# Designing a minibinder against a redoxin domain-containing protein

The target is a redoxin domain-containing protein from Alphaproteobacteria.

Target sequence: MYSRTITIVFLLAFSIALRAAGNPLAPSDMAPNFTAMTSTDSPFELENFRGQWVVFEWTNHECPYVRKHYSSGNMQKTQRLITEDGGIWVSIISSAPGKQGYVTPEEANQLTASRGVYADMILLDPSGEIGRLYMAKTTPQMFLINPAGYIEYMGAIDDKPSSRQASLTGAKNYVLNAWEAAKAGKEINPKVTKPYGCTVKY

Starting binder: MSRKKRRLLNKLKRKIRRGLRRYRRKHGSLNTLKAKRYVAKKMLKLTKRFMKKYGLPADFEVMANKITRRYLGL

Modelled complex:
Amino acid sequence: MYSRTITIVFLLAFSIALRAAGNPLAPSDMAPNFTAMTSTDSPFELENFRGQWVVFEWTNHECPYVRKHYSSGNMQKTQRLITEDGGIWVSIISSAPGKQGYVTPEEANQLTASRGVYADMILLDPSGEIGRLYMAKTTPQMFLINPAGYIEYMGAIDDKPSSRQASLTGAKNYVLNAWEAAKAGKEINPKVTKPYGCTVKY
Amino acid sequence: MSRKKRRLLNKLKRKIRRGLRRYRRKHGSLNTLKAKRYVAKKMLKLTKRFMKKYGLPADFEVMANKITRRYLGL
Repeated sequence: MYSRTITIVFLLAFSIALRAAGNPLAPSDMAPNFTAMTSTDSPFELENFRGQWVVFEWTNHECPYVRKHYSSGNMQKTQRLITEDGGIWVSIISSAPGKQGYVTPEEANQLTASRGVYADMILLDPSGEIGRLYMAKTTPQMFLINPAGYIEYMGAIDDKPSSRQASLTGAKNYVLNAWEAAKAGKEINPKVTKPYGCTVKY
Repeated sequence: MSRKKRRLLNKLKRKIRRGLRRYRRKHGSLNTLKAKRYVAKKMLKLTKRFMKKYGLPADFEVMANKITRRYLGL
């Protein structure tokens, strides 16, 4: 009788400890809060965006998989549709100094202008602290965060793990589909996918 | 959102809308991309000065930029 009670309490404590020990993020988890600097030298904190839908895009402008989405206009269209519909788009660059995709604030702003980007802000994470907090592994890697701060979707931009622009024909855009389902009050499906792309250059 | 934050956000929104209307009167329809980018840069400067004055974070800049882009059709 006492053995069963001890086992139940131990299992509950084990579950709490697993989450506190930084287990992988999953849908319905609270998106970890953090602070960062934008490429326009403004302090960012995720918690300030409660009441808003937020999309995170891990990115590296020199990555062929990222280049596929920007040279085709697919990423800009996705950004535009979401941001014009009230979402906040946050692009995050976790490339370390000297690595592929590293940019200064000025370079990030030049890329925003030259590529016709619809992201609301670019966060610079040269230490990789934010990328590691989110266990970001590839570029592009995506998160959809609801107004209460919970993750509703995480994973790939789409279902075509290729750097070839032709792969966009017939592609299922997971991020846009998740956005549309959320706006319609429908269940998001899938809620998690395997991201593809270049490894994040920590 | 705190009452103070809401008041500051509304004040910034009013400053942005007033500035946009001033530039529209000065430049007419603002139909060229060059004119739109010029005005957007000016609104960003106004926004950054306001944010510096009150020690405000990036969400103020995002909201101001959304108003500016919608007004200009960017």

All structures and binding effects described here were computed, and none has been tested experimentally.

## Helix 3 and its neighbours

The first binder mutant was R37M+K66R. R37, in helix 2, grazed target A113. K66, in helix 3, formed a salt bridge with target D120, hydrogen-bonded to the T83 and G87 backbone and lay against I88. Predicted affinity was far lower. M37 reached target N109 and R66 held on to D120 and G87, but the T83 and I88 contacts disappeared, as did binder packing on target P43 and F44. Helix 3 may have been seated less well, though neither substitution could be singled out.

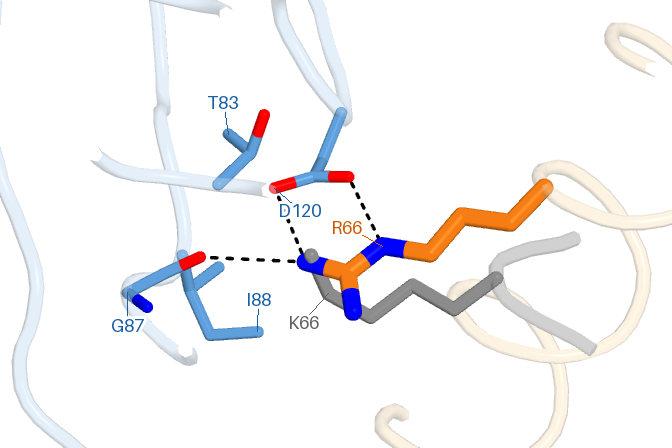
K66R beside target T83, G87, I88 and D120, with the old side chain gray, the new one orange and target residues blue. In every panel, a dashed line is a polar contact in that particular model; some don't hold up in repeat predictions, and the text doesn't count them.

A58V+R69L changed helix 3 of the starting binder. A58 rested on target F44 and made a backbone hydrogen bond with P43, while R69 brushed target A119. The modelled interface deteriorated sharply, leaving no reliable binding geometry. Valine branches next to the backbone and is a poorer helix former than alanine, a possible cause, but R69L could also have been responsible.

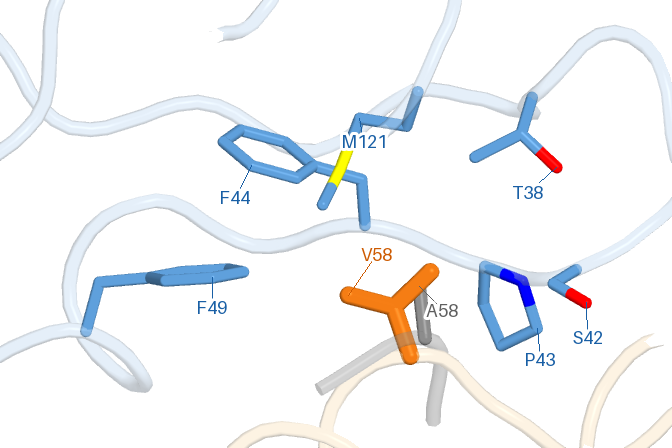
A58V near target P43, F44, F49 and M121.

A58L+D59Y replaced that same alanine along with D59, which lay against target F49. This mutant was predicted to bind more tightly and became the running best. L58 packed against target F44, F49 and M121, whereas Y59 only skimmed Q52. The binder also shifted, bringing its L33 onto target A113 and S114 and its R37 onto Q110, while P57 left target P43 and V62 left F49 and M121. Leucine filling a hydrophobic patch was a plausible explanation, although its effect was not separated from the tyrosine's.

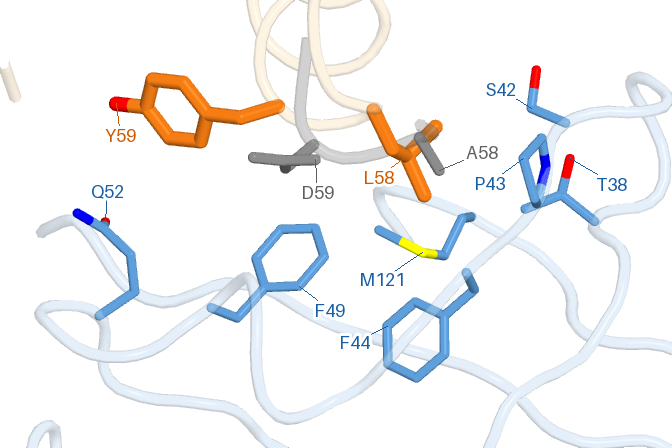
A58L+D59Y with target F44, F49, Q52 and M121.

L74M altered the binder's last residue, which had no persistent target contact. The modelled interaction got weaker. M74 did reach target A113, so the contacts offered no explanation for the decline.

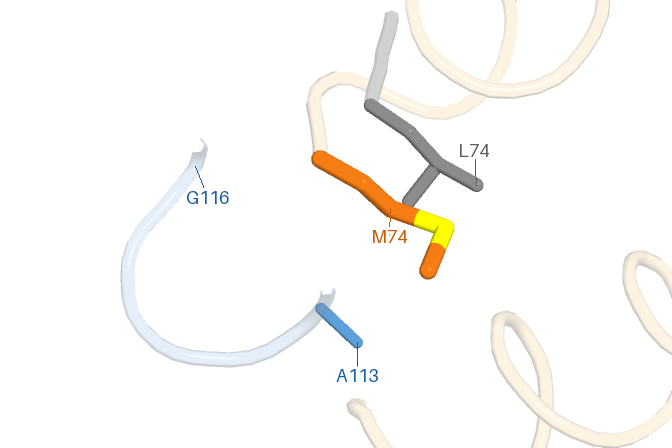
L74M near target A113 and G116.

Next came L58I+Y59S+R69I. L58 occupied the target's F44/F49/M121 patch, Y59 lay at the edge of Q52, and R69 now hydrogen-bonded to the backbone of target V117. Predicted affinity was much lower, and no dependable complex emerged. Isoleucine, branched like valine, may have fitted poorly at 58, but the aromatic ring at 59 and the hydrogen-bond donor at 69 were gone too.

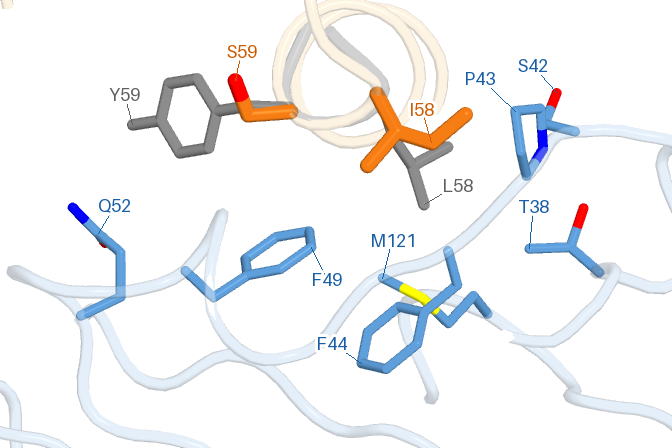
L58I+Y59S overlaid on the earlier pose, near target F44, F49, Q52 and M121.

## Contacts along helices 2 and 3

L33F enlarged a helix 2 residue that sat against target A113 and S114. Predicted affinity was essentially unchanged, and L33 stayed. The ring covered the same spot, while binder R37 lost touch with A113. This surface apparently had room for more bulk without rewarding it.

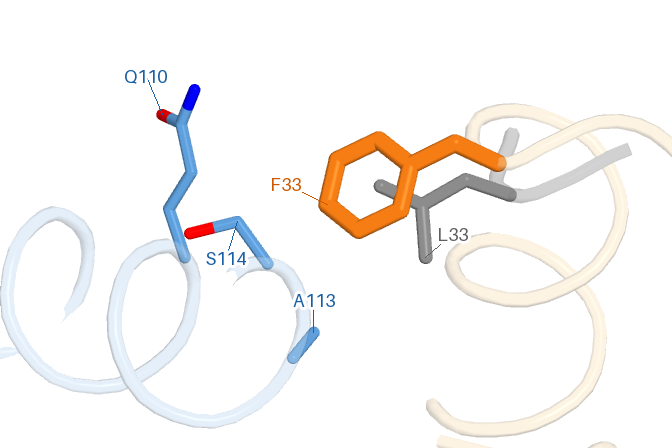
L33F beside target Q110, A113 and S114.

In L58I+Y59L+V62E, the residues replaced were the leucine on the target's hydrophobic patch, the tyrosine near Q52, and V62, which packed against target D120. The modelled interface deteriorated badly, with no credible placement of the binder. A glutamate beside D120 would be expected to repel it, and may have compounded any poor fit at 58 or 59.

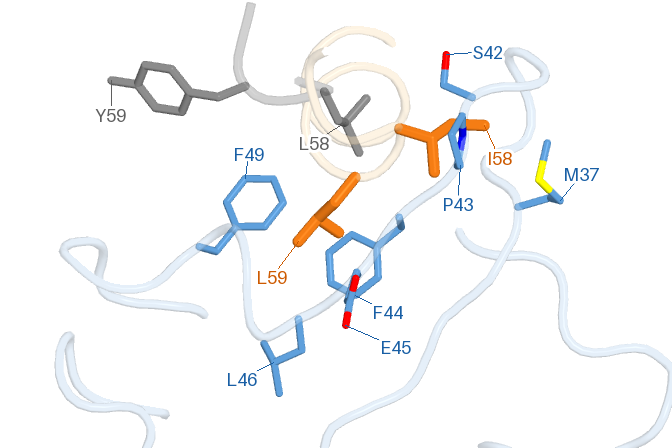
L58I+Y59L overlaid on the earlier pose, near target P43, F44 and F49.

L33A+K48R+E61A involved both helices. L33 covered target A113 and S114, K48 hydrogen-bonded to the backbone of target T40 and D41, and E61 hydrogen-bonded to target T40 and S42. The mutant was predicted to bind far more weakly, and its position on the target was uncertain. Alanine offers little packing and cannot replace a carboxylate's hydrogen bonds, so the cost of K48R itself remained unknown.

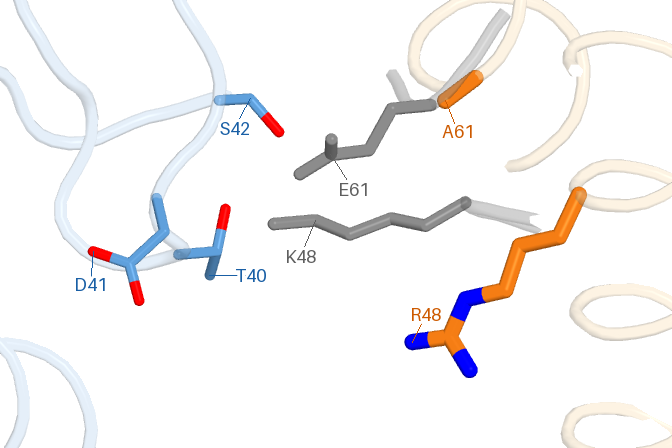
K48R+E61A with target T40, D41 and S42.

R37L+K66G replaced two basic residues. In the running best, R37 formed a salt bridge with target E106 and packed on Q110 and A113, while K66 paired with target D120. The modelled interaction got much weaker, and no convincing pose was found. Glycine at 66 was a reasonable suspect, since it both removes the partner for D120 and tends to destabilize helices, but R37L was not tried alone.

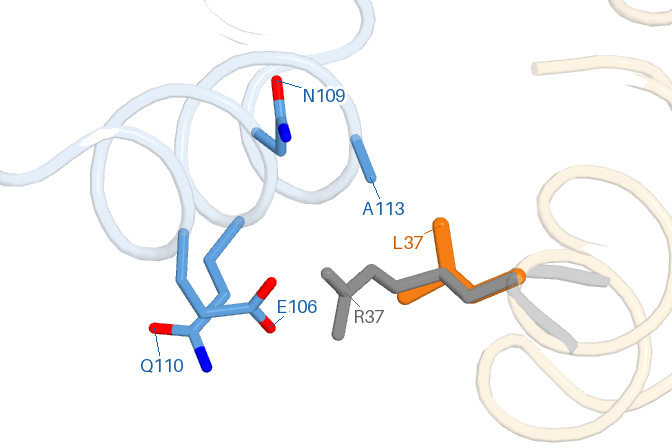
R37L overlaid on the earlier pose, near target E106, N109, Q110 and A113.

K34A trimmed a helix 2 lysine that had no lasting contact with the target. The modelled interface stayed about the same, and the substitution was not kept. A34 made no steady contact either, as expected for a position outside the interface.

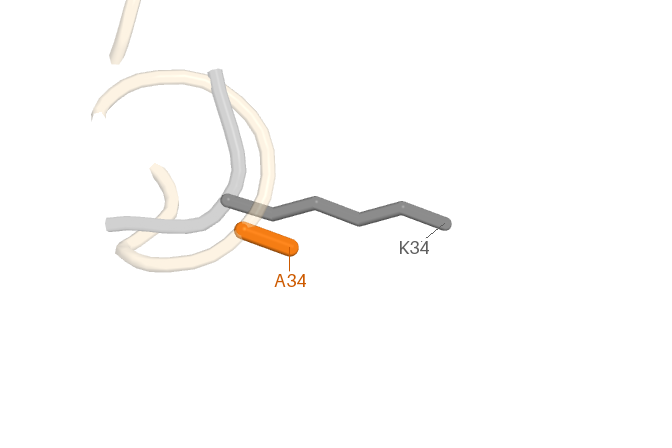
K34A, with no target residue close enough to be drawn.

Y59F removed only the hydroxyl from the tyrosine that skimmed target Q52. Predicted affinity was far lower, and the binder no longer docked reliably. The hydroxyl may have mattered, but such a marginal contact did not explain so large an effect. The result also meant that the earlier mutants replacing Y59 were weak evidence against isoleucine at 58.

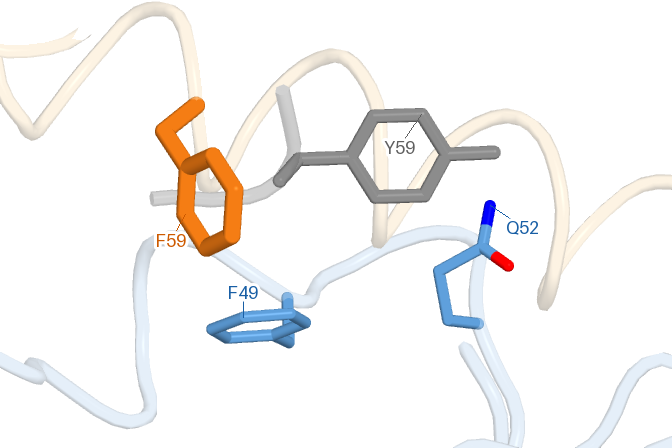
Y59F overlaid on the earlier pose, near target F49 and Q52.

## The polar contacts flanking position 58

L33N+E61L+K66V changed the binder's contacts with target A113 and S114, with T40 and S42, and with D120, respectively. A steep deterioration of the modelled interface followed, with no trustworthy pose. Leucine and valine cannot form side-chain hydrogen bonds or salt bridges, and asparagine is a polar stand-in for a packing residue, so any of these could have contributed.

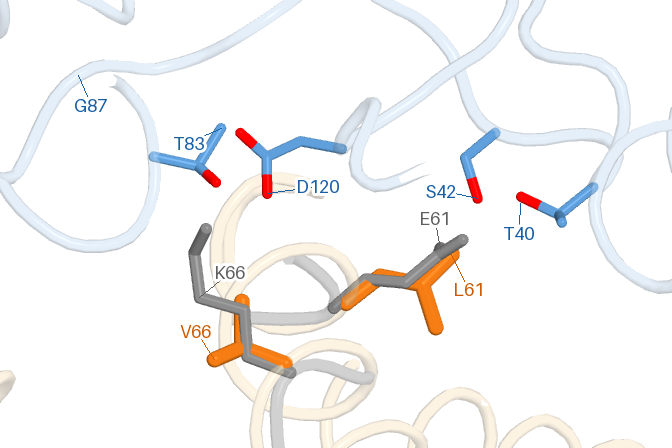
E61L+K66V overlaid on the earlier pose, near target T40, S42, T83, G87 and D120.

L58Q+K66R exchanged the leucine on target F44, F49 and M121 and the lysine paired with target D120. The modelled interaction got weaker. Q58 hydrogen-bonded to the target P43 backbone and still touched F49, but gave up F44 and M121, and binder L33 slipped off target S114. R66 kept the salt bridge, packed on target T83 and hydrogen-bonded to the T83 and G87 backbone. The new polar contacts probably could not repay the lost hydrophobic packing.

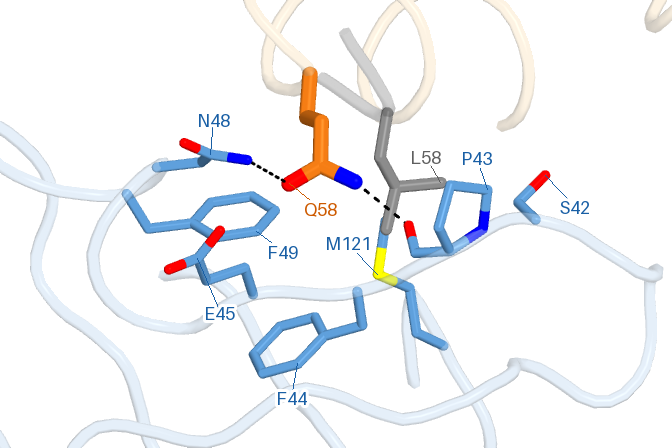
L58Q near target P43, F44, F49 and M121.

K48S+E61I replaced both binder residues that hydrogen-bonded to the target's T40, D41 and S42 stretch. This mutant was predicted to bind much more weakly and had no well-defined position. Serine was probably too short to reach the backbone as lysine had, and isoleucine had no polar group to offer the threonine and serine.

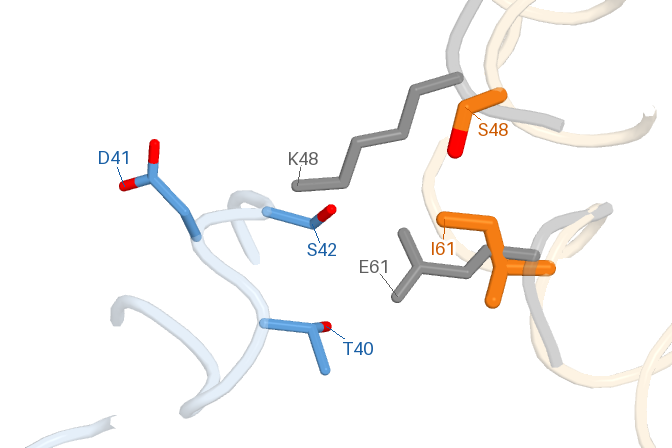
K48S+E61I beside target T40, D41 and S42.

## The target helix around A113 and the D120 region

N10K+R37M+L74M was built, like the preceding mutants, on the A58L+D59Y design. N10, in helix 1, and L74 had no steady target contacts, while R37 paired with target E106 and lay on Q110 and A113. Predicted affinity was higher, and all three substitutions entered the running best. M37 gave up the salt bridge but packed along target N109, Q110 and A113, M74 joined it on A113, and K10 stayed out of the interface. The flexible, nonpolar methionines may have covered this helix face well together. L74M alone had been unfavorable, but no mutant isolated the source of the gain.

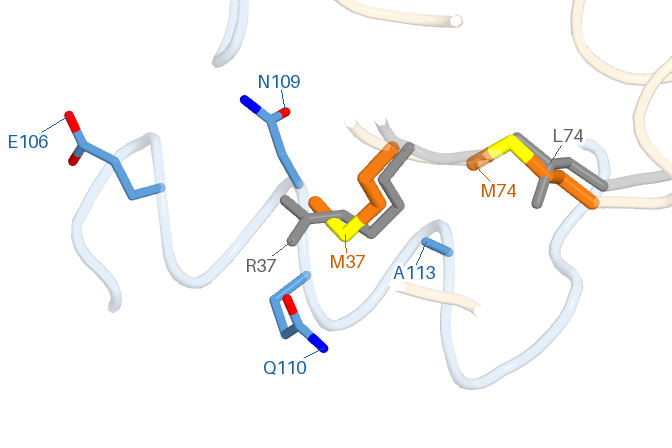
R37M+L74M with target E106, N109, Q110 and A113.

K66R was then made alone, replacing the lysine whose contact was the salt bridge to target D120. The modelled interface improved, and this became the running best. R66 preserved the bridge and added hydrogen bonds to the backbone of target T83 and G87. Arginine's broad guanidinium group can probably serve a carboxylate and backbone carbonyls at once. Context evidently mattered, since R37M+K66R had fared poorly in the starting binder, where lysine already reached those backbone groups and the pose had not yet shifted.

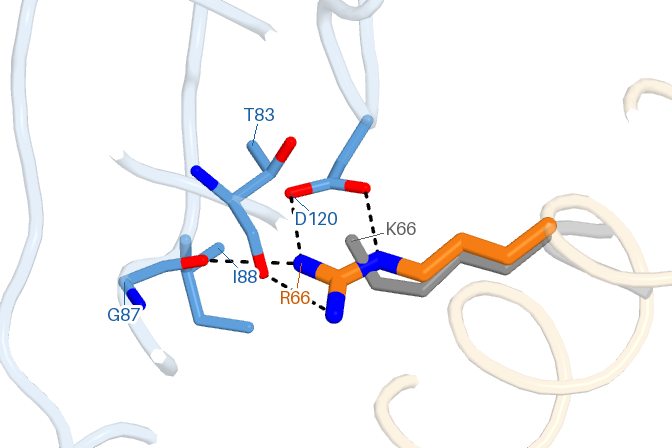
K66R with target T83, G87, I88 and D120.

M37S+Y59S+E61G shortened three side chains. M37 lay along target N109, Q110 and A113, Y59 now packed on target I88, and E61 hydrogen-bonded to target T40 and S42. Predicted affinity was drastically lower, with no reliable complex. Losing packing and hydrogen bonds at separate sites, while placing a glycine in helix 3, was likely too much to absorb.

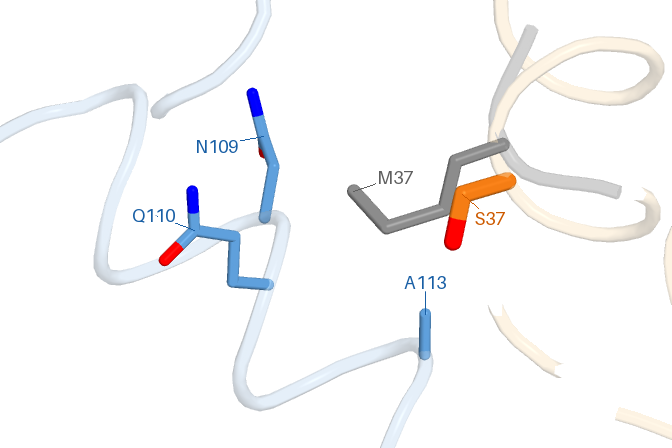
M37S near target N109, Q110 and A113.

M37L+L58K+V62E replaced the methionine on the target's A113 helix, the leucine on its F44/F49/M121 patch and the valine against its D120. The modelled interaction got far weaker, and the binder's placement became uncertain. A charge on the hydrophobic patch and an acid beside D120 were both likely liabilities, so little could be concluded about M37L.

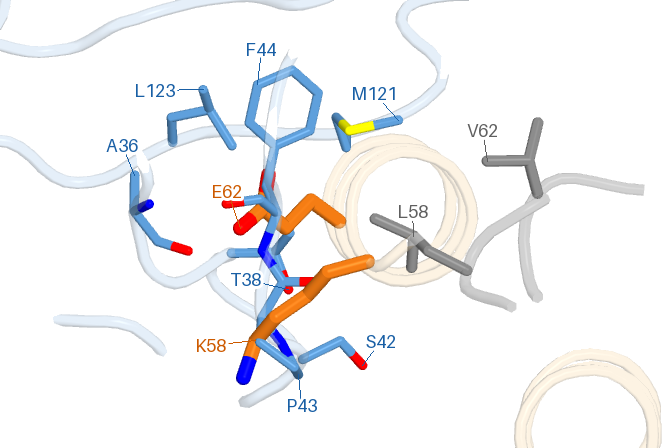
L58K+V62E overlaid on the earlier pose, near target P43, F44 and M121.

## What this target wants from a binder

The best design carried N10K+R37M+A58L+D59Y+K66R+L74M and was predicted to bind far more tightly than the starting binder.

Final binder: MSRKKRRLLKKLKRKIRRGLRRYRRKHGSLNTLKAKMYVAKKMLKLTKRFMKKYGLPLYFEVMANRITRRYLGM

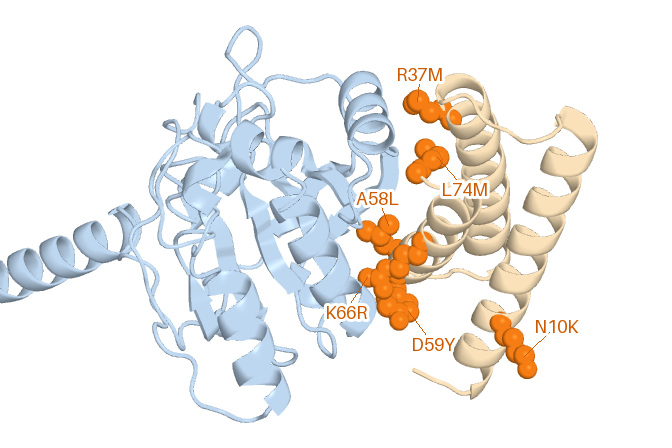
The whole final complex, with the target pale blue, the binder pale orange and side chains that differ from the start as orange spheres.

The predictions favored a hydrophobic anchor flanked by polar contacts. Leucine at binder position 58 covered target F44, F49 and M121. Beside it, Y59 rested on target I88, and even phenylalanine had been a poor replacement when tried. On one flank, binder K48 and E61 hydrogen-bonded to the target's T40 to S42 stretch, with binder L44 packing on T40. On the other, the models favored a neutral residue at 62 and a basic one at 66 against target D120, with arginine preferred in the final setting. Binder R69 added a hydrogen bond to the target A119 backbone.

The target helix from N109 to S114 suited nonpolar side chains: leucine or phenylalanine at binder position 33, and methionine at 37 and 74, although the methionines were favored only in combination with N10K.

The predictions argued against polar, charged or beta-branched residues at 58, replacing Y59, an acid at 62, and removing the hydrogen-bonding or charged groups at 48, 61, 66 and 69. Apart from Y59F, these warnings came from combined substitutions, so they apply less firmly to any single position.